# Editing a nanobody against a WYL domain-containing protein

The target, a WYL domain-containing protein from Sphingomonadales: MQHNSPTIADLGQTLAQAIRNKQMVQAVYNAVPMDLAPHQIFVRNDALYVSAFNPQKKRREDESPALGHFKIAGLTNLHLTQDQFAPLPEEGRRLPRESDQLIFAID

The starting nanobody: QVQLVESGGGLVQAGGSLRLSCAASGFTVSSYNMYWYRQAPGKEREWVAAILAIDGSTEYADSVKGRFTISRDNAKNTVYLQMNSLKPEDTAVYYCYVYRGGAYWGQGTQVTVSA

Co-folded model of the target and the binder:
Amino acid sequence: MQHNSPTIADLGQTLAQAIRNKQMVQAVYNAVPMDLAPHQIFVRNDALYVSAFNPQKKRREDESPALGHFKIAGLTNLHLTQDQFAPLPEEGRRLPRESDQLIFAID
Amino acid sequence: QVQLVESGGGLVQAGGSLRLSCAASGFTVSSYNMYWYRQAPGKEREWVAAILAIDGSTEYADSVKGRFTISRDNAKNTVYLQMNSLKPEDTAVYYCYVYRGGAYWGQGTQVTVSA
């Protein structure tokens, strides 16, 4: 068993690779395992976040898909999968706050 | 073609047990995270348990931890949810879920726990 935990930088590198390649990732967040389609990495209050689409989230028929925002430090068991995703339209990729600093984004 | 079919639901008294099955086709269950969710009347669907592809480890929602066990039988391409010490609060439709080139849900199986 691997005994050292990934650093924040390790998690960021995995997510950046997923964003570059439009790869789905799997992770546990707040004790909930999920599949995520990562779109953006940004900074808020000196913490790194990933904007990602969660296809497991229930949505109404008239509700547009939206990115969730996940604190990178809260992701565990993060790894890439073989599956790719189609990105949400650019209109759905706006950062939530003016003060959020975009670090890396899906083309 | 990915398909998930749940079975094993029914009516059971509080304190009793049930085993749910999720028979999968179109993919190999051991290669993907497999999840159980449930939805009680008037409530949002909530996650219950998962078995992870990377190492076969299991995760549980706090409300079922110690009472429910997720497992899989790779030869039958089937995922199970063993539900022990059932409570009326466990009454719900239970769904199997996988992401494989898209999100796939089973049709669900009803579990009803009477006081």

The site spans target strands carrying Gln26, Pro33 and Asp35, and loops carrying Pro55, Gln56 and Asp83. Nanobody numbering is sequential, rather than following an antibody scheme.

All structures and binding outcomes here are computed, not measured. Each round edits the incumbent, the best design so far.

## Round 1: Tyr32Asn, Tyr35Asn, Leu52Asp

Problem: In CDR1, Tyr35 rests on target Pro33 and Met34 and hydrogen-bonds to Asp35, while Tyr32 grazes target Asp83. CDR2's Leu52 brushes target Pro33 and Asn77. Do these edits improve predicted binding?

Solution: No, they worsen it, and no reliable pose emerges. Asparagine probably cannot match Tyr35's reach, though the edits cannot be separated.

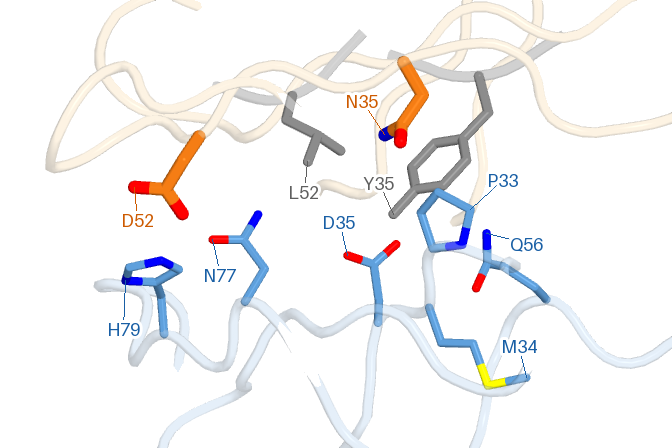
Tyr35Asn and Leu52Asp near target Pro33, Asp35 and Asn77, with old side chains gray, new ones orange and target residues blue. Here and below, any dashes link polar atoms that lie close in one sampled model; the text goes by what most predictions agree on, which may be fewer bonds.

## Round 2: Asn33Thr, Leu52Asn, Tyr97Asn

Problem: Besides Leu52, this changes CDR1's Asn33, lying against target Gln26, and CDR3's Tyr97, against target Gln56. Does predicted binding survive intact?

Solution: Yes, and it improves, so all three edits carry forward. Thr33 hydrogen-bonds to target Gln26 and Asn97 to target Gln56, while Asn52 makes no lasting contact. Framework Tyr37 trades its hydrogen bond to target Gln56 for packing, joined by Trp105. Small polar partners may suit these glutamines.

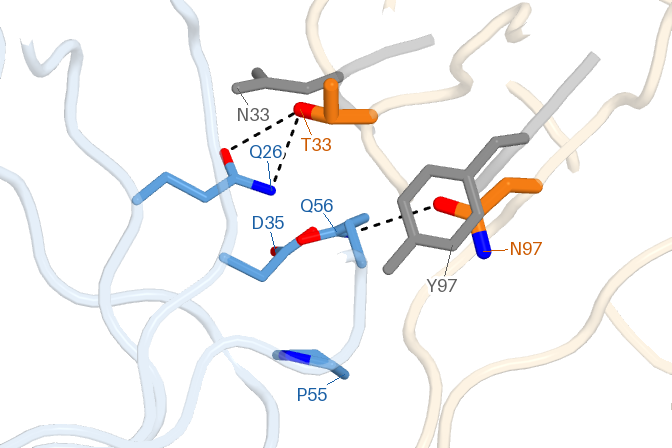
Tyr97Asn and Asn33Thr beside target Gln56 and Gln26.

## Round 3: Thr33Asn

Problem: Thr33 hydrogen-bonds to target Gln26. Is restoring asparagine predicted to improve on the incumbent?

Solution: No, it is a large step backward, leaving the pose uncertain. This isolates threonine's value here, perhaps because its branched shape holds the hydroxyl in position.

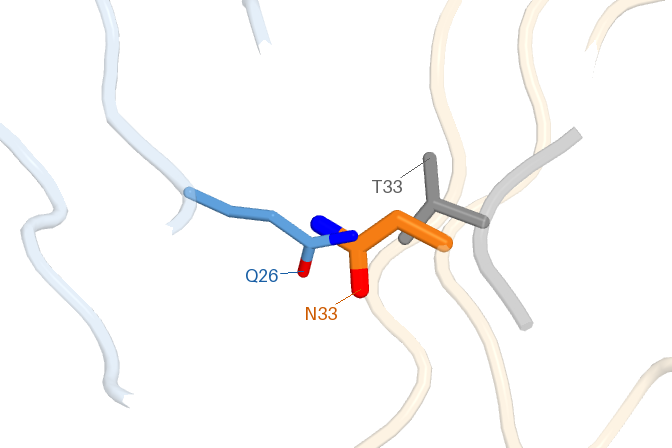
Thr33Asn beside target Gln26.

## Round 4: Tyr35His, Arg100Asn

Problem: Tyr35 lies on target Pro33 and Asp35, hydrogen-bonding to the latter. CDR3's Arg100 skims target Asp83. Is this variant a worse predicted binder?

Solution: Yes, much worse, with no dependable pose. Histidine may be too short to bridge proline and aspartate, though Arg100Asn could contribute.

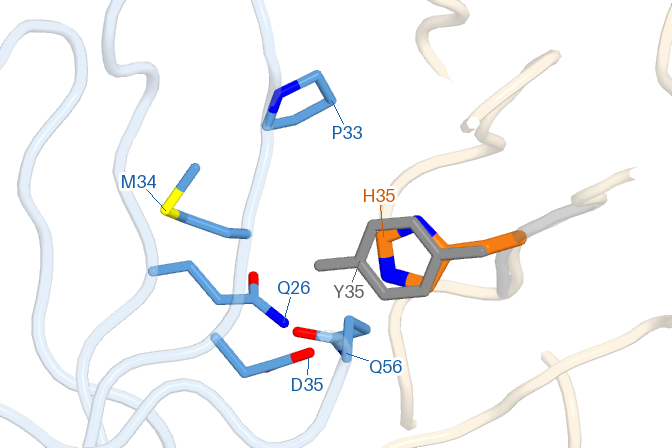
Tyr35His, overlaid on the earlier pose, near target Pro33 and Asp35.

## Round 5: Arg100Pro, Gly101Asp

Problem: Next to Arg100, Gly101 makes a backbone hydrogen bond to target Asp83. Does this pair improve predicted binding?

Solution: No, it falls sharply, and the pose is unresolved. Proline could distort CDR3, and the added aspartate could repel target Asp83.

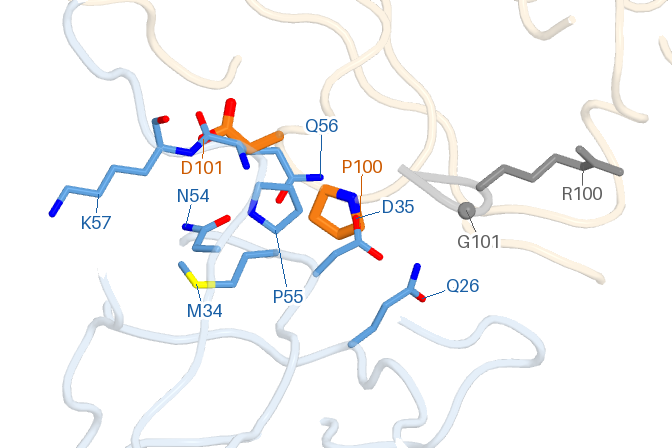
Gly101Asp and Arg100Pro, overlaid on the earlier pose, near target Asp35, Pro55 and Gln56.

## Round 6: Tyr32Asp, Tyr35Ile, Gly101Asn

Problem: Tyr32 now leans on target Gln82, Tyr35 holds target Pro33 and Asp35, and Gly101 bonds to target Asp83. Does predicted binding survive these edits?

Solution: No, it weakens greatly, without a trustworthy pose. Isoleucine cannot supply Tyr35's hydrogen bond, one of several possible causes.

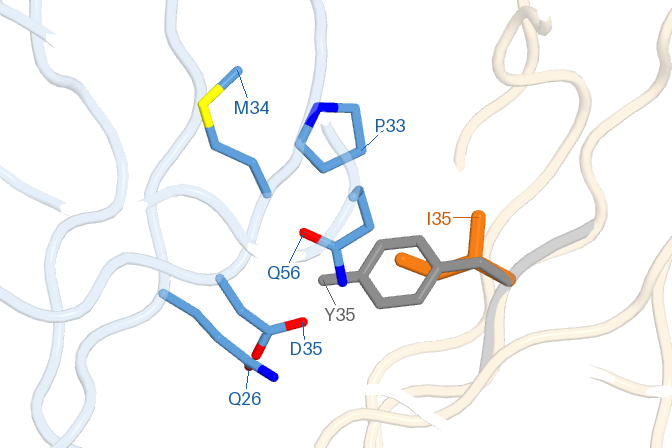
Tyr35Ile, overlaid on the earlier pose, near target Pro33 and Asp35.

## Round 7: Ser31Thr, Thr33Asn, Asn52Leu

Problem: Ser31's backbone hydrogen-bonds to target Gln82, Thr33 bonds to target Gln26, and Asn52 has no regular partner. Is this variant a predicted improvement?

Solution: No, it is a step backward, with an uncertain pose. Thr33Asn already hurt alone, making it the leading suspect.

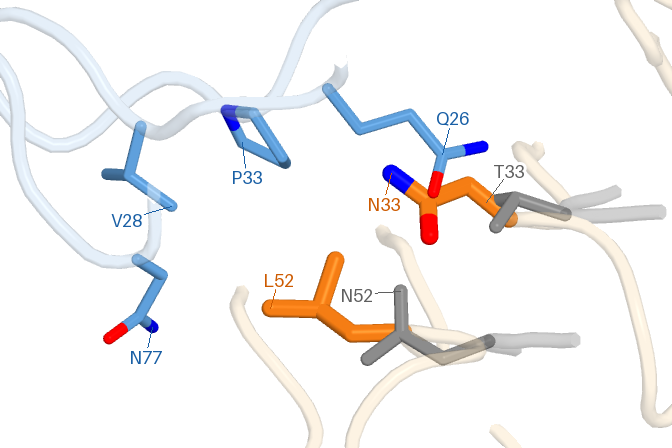
Thr33Asn and Asn52Leu near target Gln26 and Pro33.

## Round 8: Tyr32His, Gly102Met

Problem: Tyr32 rests on target Gln82, while CDR3's Gly102 makes no consistent contact. Is this variant a worse predicted binder?

Solution: No, it is about the same, and the incumbent stays. His32 hydrogen-bonds to target Asp83, possibly offsetting the lost packing. Met102 finds no stable partner.

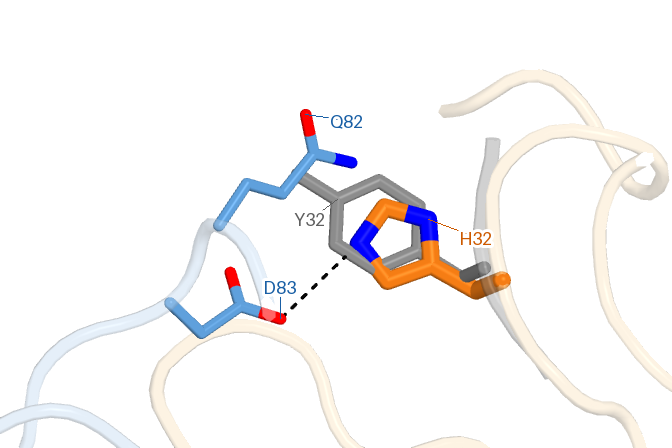
Tyr32His beside target Gln82 and Asp83.

## Round 9: Tyr32Leu

Problem: Only Tyr32, the partner of target Gln82, changes. Does leucine improve predicted binding?

Solution: No, it makes it much worse, and no clear pose forms. Since histidine was tolerated, this polar patch seems to prefer a ring with a polar group.

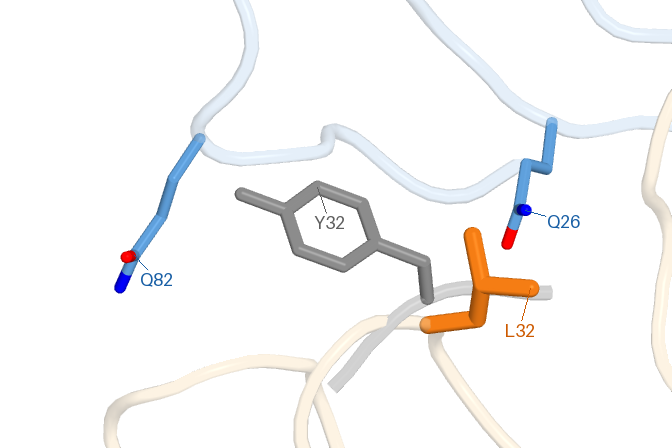
Tyr32Leu near target Gln26 and Gln82.

## Round 10: Thr33Ser, Glu59Val, Tyr99Arg

Problem: Thr33 bonds to target Gln26, and CDR2's Glu59 grazes target Val28, Pro33 and Asn77. CDR3's Tyr99 nestles among target Met24, Asp35, Pro55 and Asp83. Does predicted binding survive intact?

Solution: No, it drops steeply, leaving no reliable pose. Arginine might complement the aspartates but may fit poorly in the ring's place. The other edits could also matter.

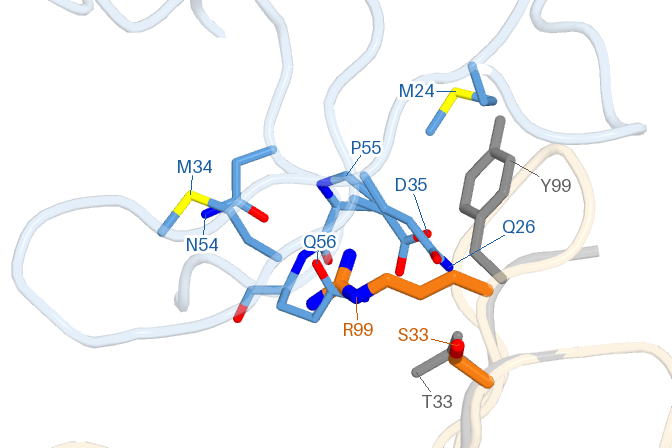
Tyr99Arg and Thr33Ser, overlaid on the earlier pose, near target Met24, Gln26 and Pro55.

## Round 11: Glu59Met

Problem: Glu59 makes only glancing contact with target Val28, Pro33 and Asn77. Is methionine predicted to improve on the incumbent?

Solution: Yes, by a wide margin, and it carries forward. Met59 packs against target Val28 and Pro33. A flexible, nonpolar side chain likely suits this greasy patch better than a carboxylate, which prefers water.

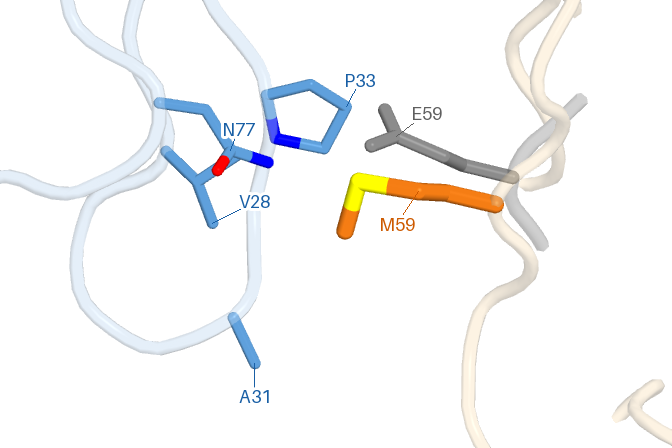
Glu59Met beside target Val28 and Pro33.

## Round 12: Ala53Ser, Ile54Leu, Tyr99Phe

Problem: In CDR2, Ala53 has no steady partner and Ile54 brushes target His79. Tyr99 sits among target Met24, Asp35, Pro55 and Asp83. Is this variant a worse predicted binder?

Solution: Yes, much worse. Ser53 grazes target Gln26, Leu54 slips off target His79, and Phe99 keeps tyrosine's packing partners. The missing hydroxyl may matter, but these modest contact changes do not explain the size of the loss.

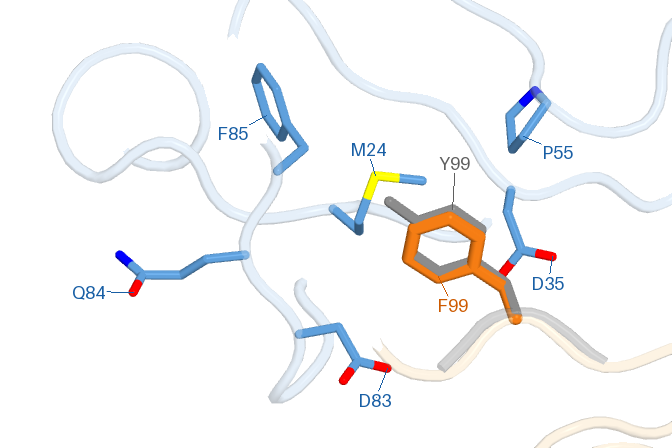
Tyr99Phe among target Met24, Asp35, Pro55 and Asp83.

## Round 13: Asn97Gln, Tyr99Trp, Gly101Leu

Problem: Asn97 bonds to target Gln56, Tyr99 fills its niche by target Met24 and Pro55, and Gly101 now just skims target Asp83. Do larger residues improve predicted binding?

Solution: No, it worsens greatly, with no settled pose. Together they may overcrowd CDR3's side of the interface.

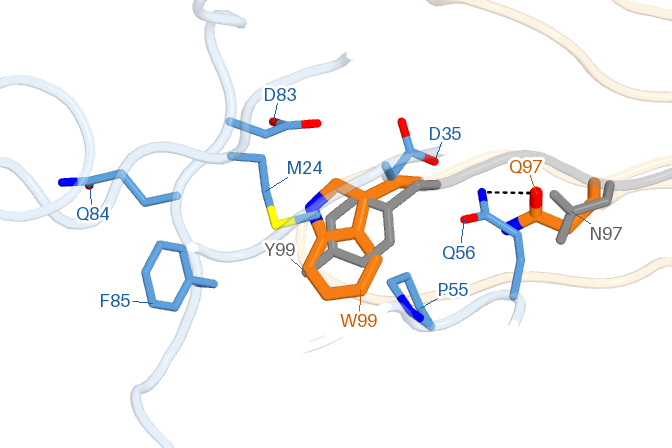
Tyr99Trp and Asn97Gln near target Met24, Pro55 and Gln56.

## Round 14: Tyr32Gln, Asn97Gly, Tyr99Met

Problem: These edits replace the partners of target Gln82, Gln56 and the niche by Met24, respectively. Does predicted binding survive intact?

Solution: No, it weakens sharply, and the pose is uncertain. Losing both rings and Asn97's amide probably removes too much support.

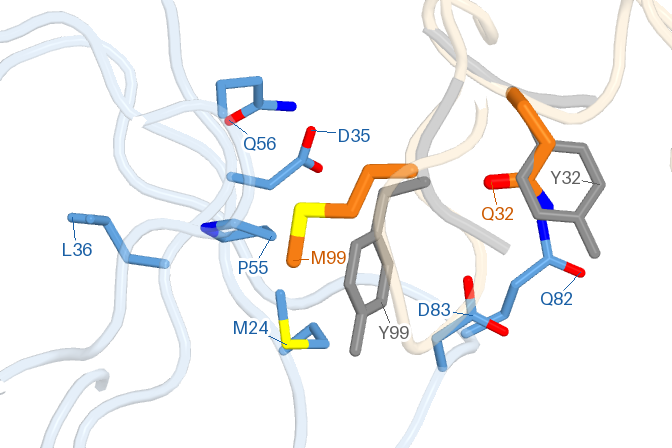
Tyr99Met and Tyr32Gln, overlaid on the earlier pose, near target Met24, Pro55 and Gln82.

## Round 15: Asn52Leu, Arg100His

Problem: Asn52 lacks a lasting contact, and Arg100 grazes target Asp83. Is this variant a predicted improvement?

Solution: Yes, and both edits carry forward. Leu52 brushes target Gln26 and Pro33, the nanobody's Ala50 settles on that proline, and His100 still only grazes target Asp83. Leucine may round out the nonpolar patch, though neither edit is tested alone.

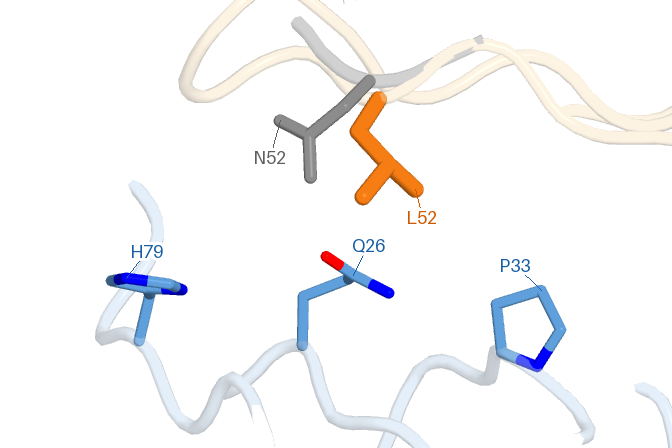
Asn52Leu near target Gln26 and Pro33.

## Round 16: Leu52Ile, Met59Glu

Problem: Leu52 lightly touches target Gln26 and Pro33, while Met59 covers target Val28 and Pro33. Is this variant a worse predicted binder?

Solution: Yes, it is worse. Ile52 packs against target Gln26, but Glu59 merely grazes target Pro33 and Asn77. Given round 11, losing methionine is the likely cause.

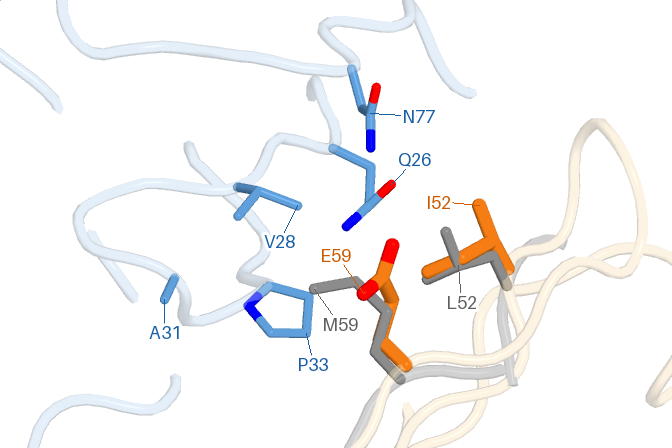
Met59Glu and Leu52Ile near target Gln26, Val28 and Pro33.

## Round 17: Tyr32Glu, Ile54Thr, Tyr99Gly

Problem: Tyr32 rests on target Gln82, Ile54 on target His79, and Tyr99 among target Met24, Asp35, Pro55 and Asp83. Do these edits improve predicted binding?

Solution: No, they make it far worse. Thr54 keeps its contact, but Glu32 brings negative charge near target Asp83, and Gly99 only skims target Asp35. Repulsion and an emptied niche probably both contribute.

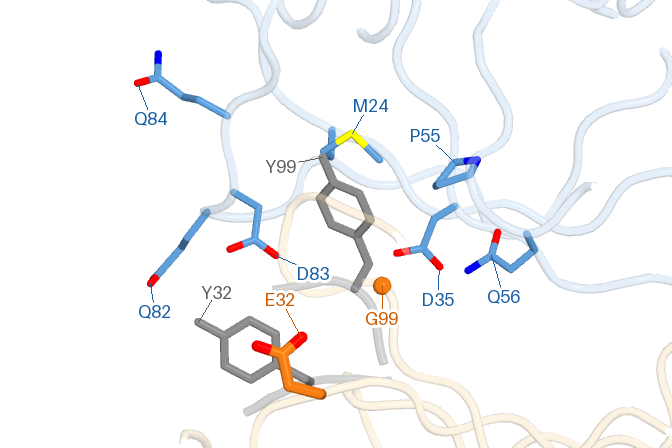
Tyr99Gly and Tyr32Glu near target Met24, Asp35 and Asp83.

## Round 18: His100Leu

Problem: His100 sits at the edge of target Asp83. Does predicted binding survive leucine intact?

Solution: No, it weakens. Leu100 grazes the same residue, so contacts do not explain the loss. A polar side chain may simply suit an aspartate neighbor better.

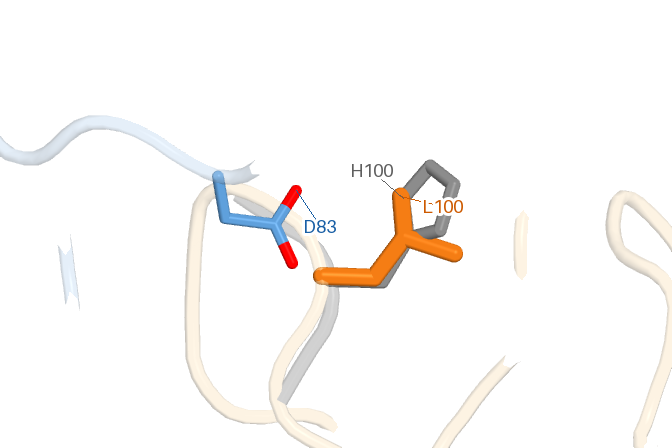
His100Leu beside target Asp83.

## The resulting design

The best design comes from round 15: QVQLVESGGGLVQAGGSLRLSCAASGFTVSSYTMYWYRQAPGKEREWVAAILAIDGSTMYADSVKGRFTISRDNAKNTVYLQMNSLKPEDTAVYYCNVYHGGAYWGQGTQVTVSA

It carries Asn33Thr, Glu59Met, Tyr97Asn and Arg100His, with Leu52 restored. It is predicted to bind far better than the start, with moderate confidence in the modelled interface.

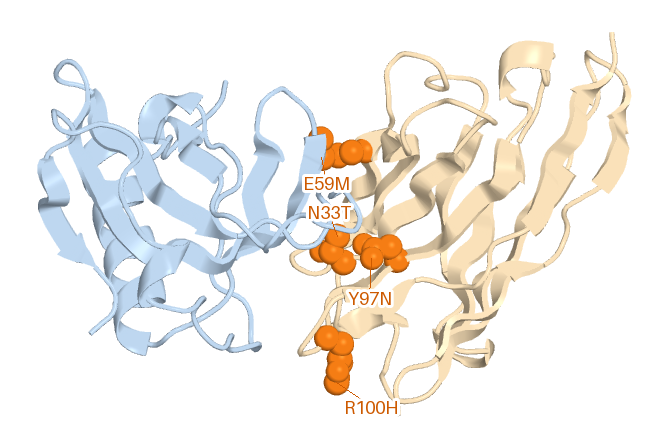
The final complex, with the target pale blue, the nanobody pale orange and side chains that differ from the start as orange spheres.

## What this target wants

The predictions favor nonpolar cover around target Val28 and Pro33, supplied by the nanobody's Met59, Trp47 and Ala50. They also favor keeping Tyr35, which spans target Pro33 to Asp35, and Tyr99, in the niche by target Met24 and Pro55. Every variant replacing either tyrosine fares worse, though always alongside other edits.

Around this core, they favor polar side chains: Thr33 near target Gln26, Asn97 bonding to target Gln56, a tyrosine or histidine ring at position 32, and histidine over leucine at 100. Thr33's bond is not evident in the final model, so its role is less certain.

The clearest choices to avoid are glutamate at 59, asparagine at 33 and leucine at 32. More tentatively, the predictions discourage negative charge near target Asp83 and any replacement of Gly101.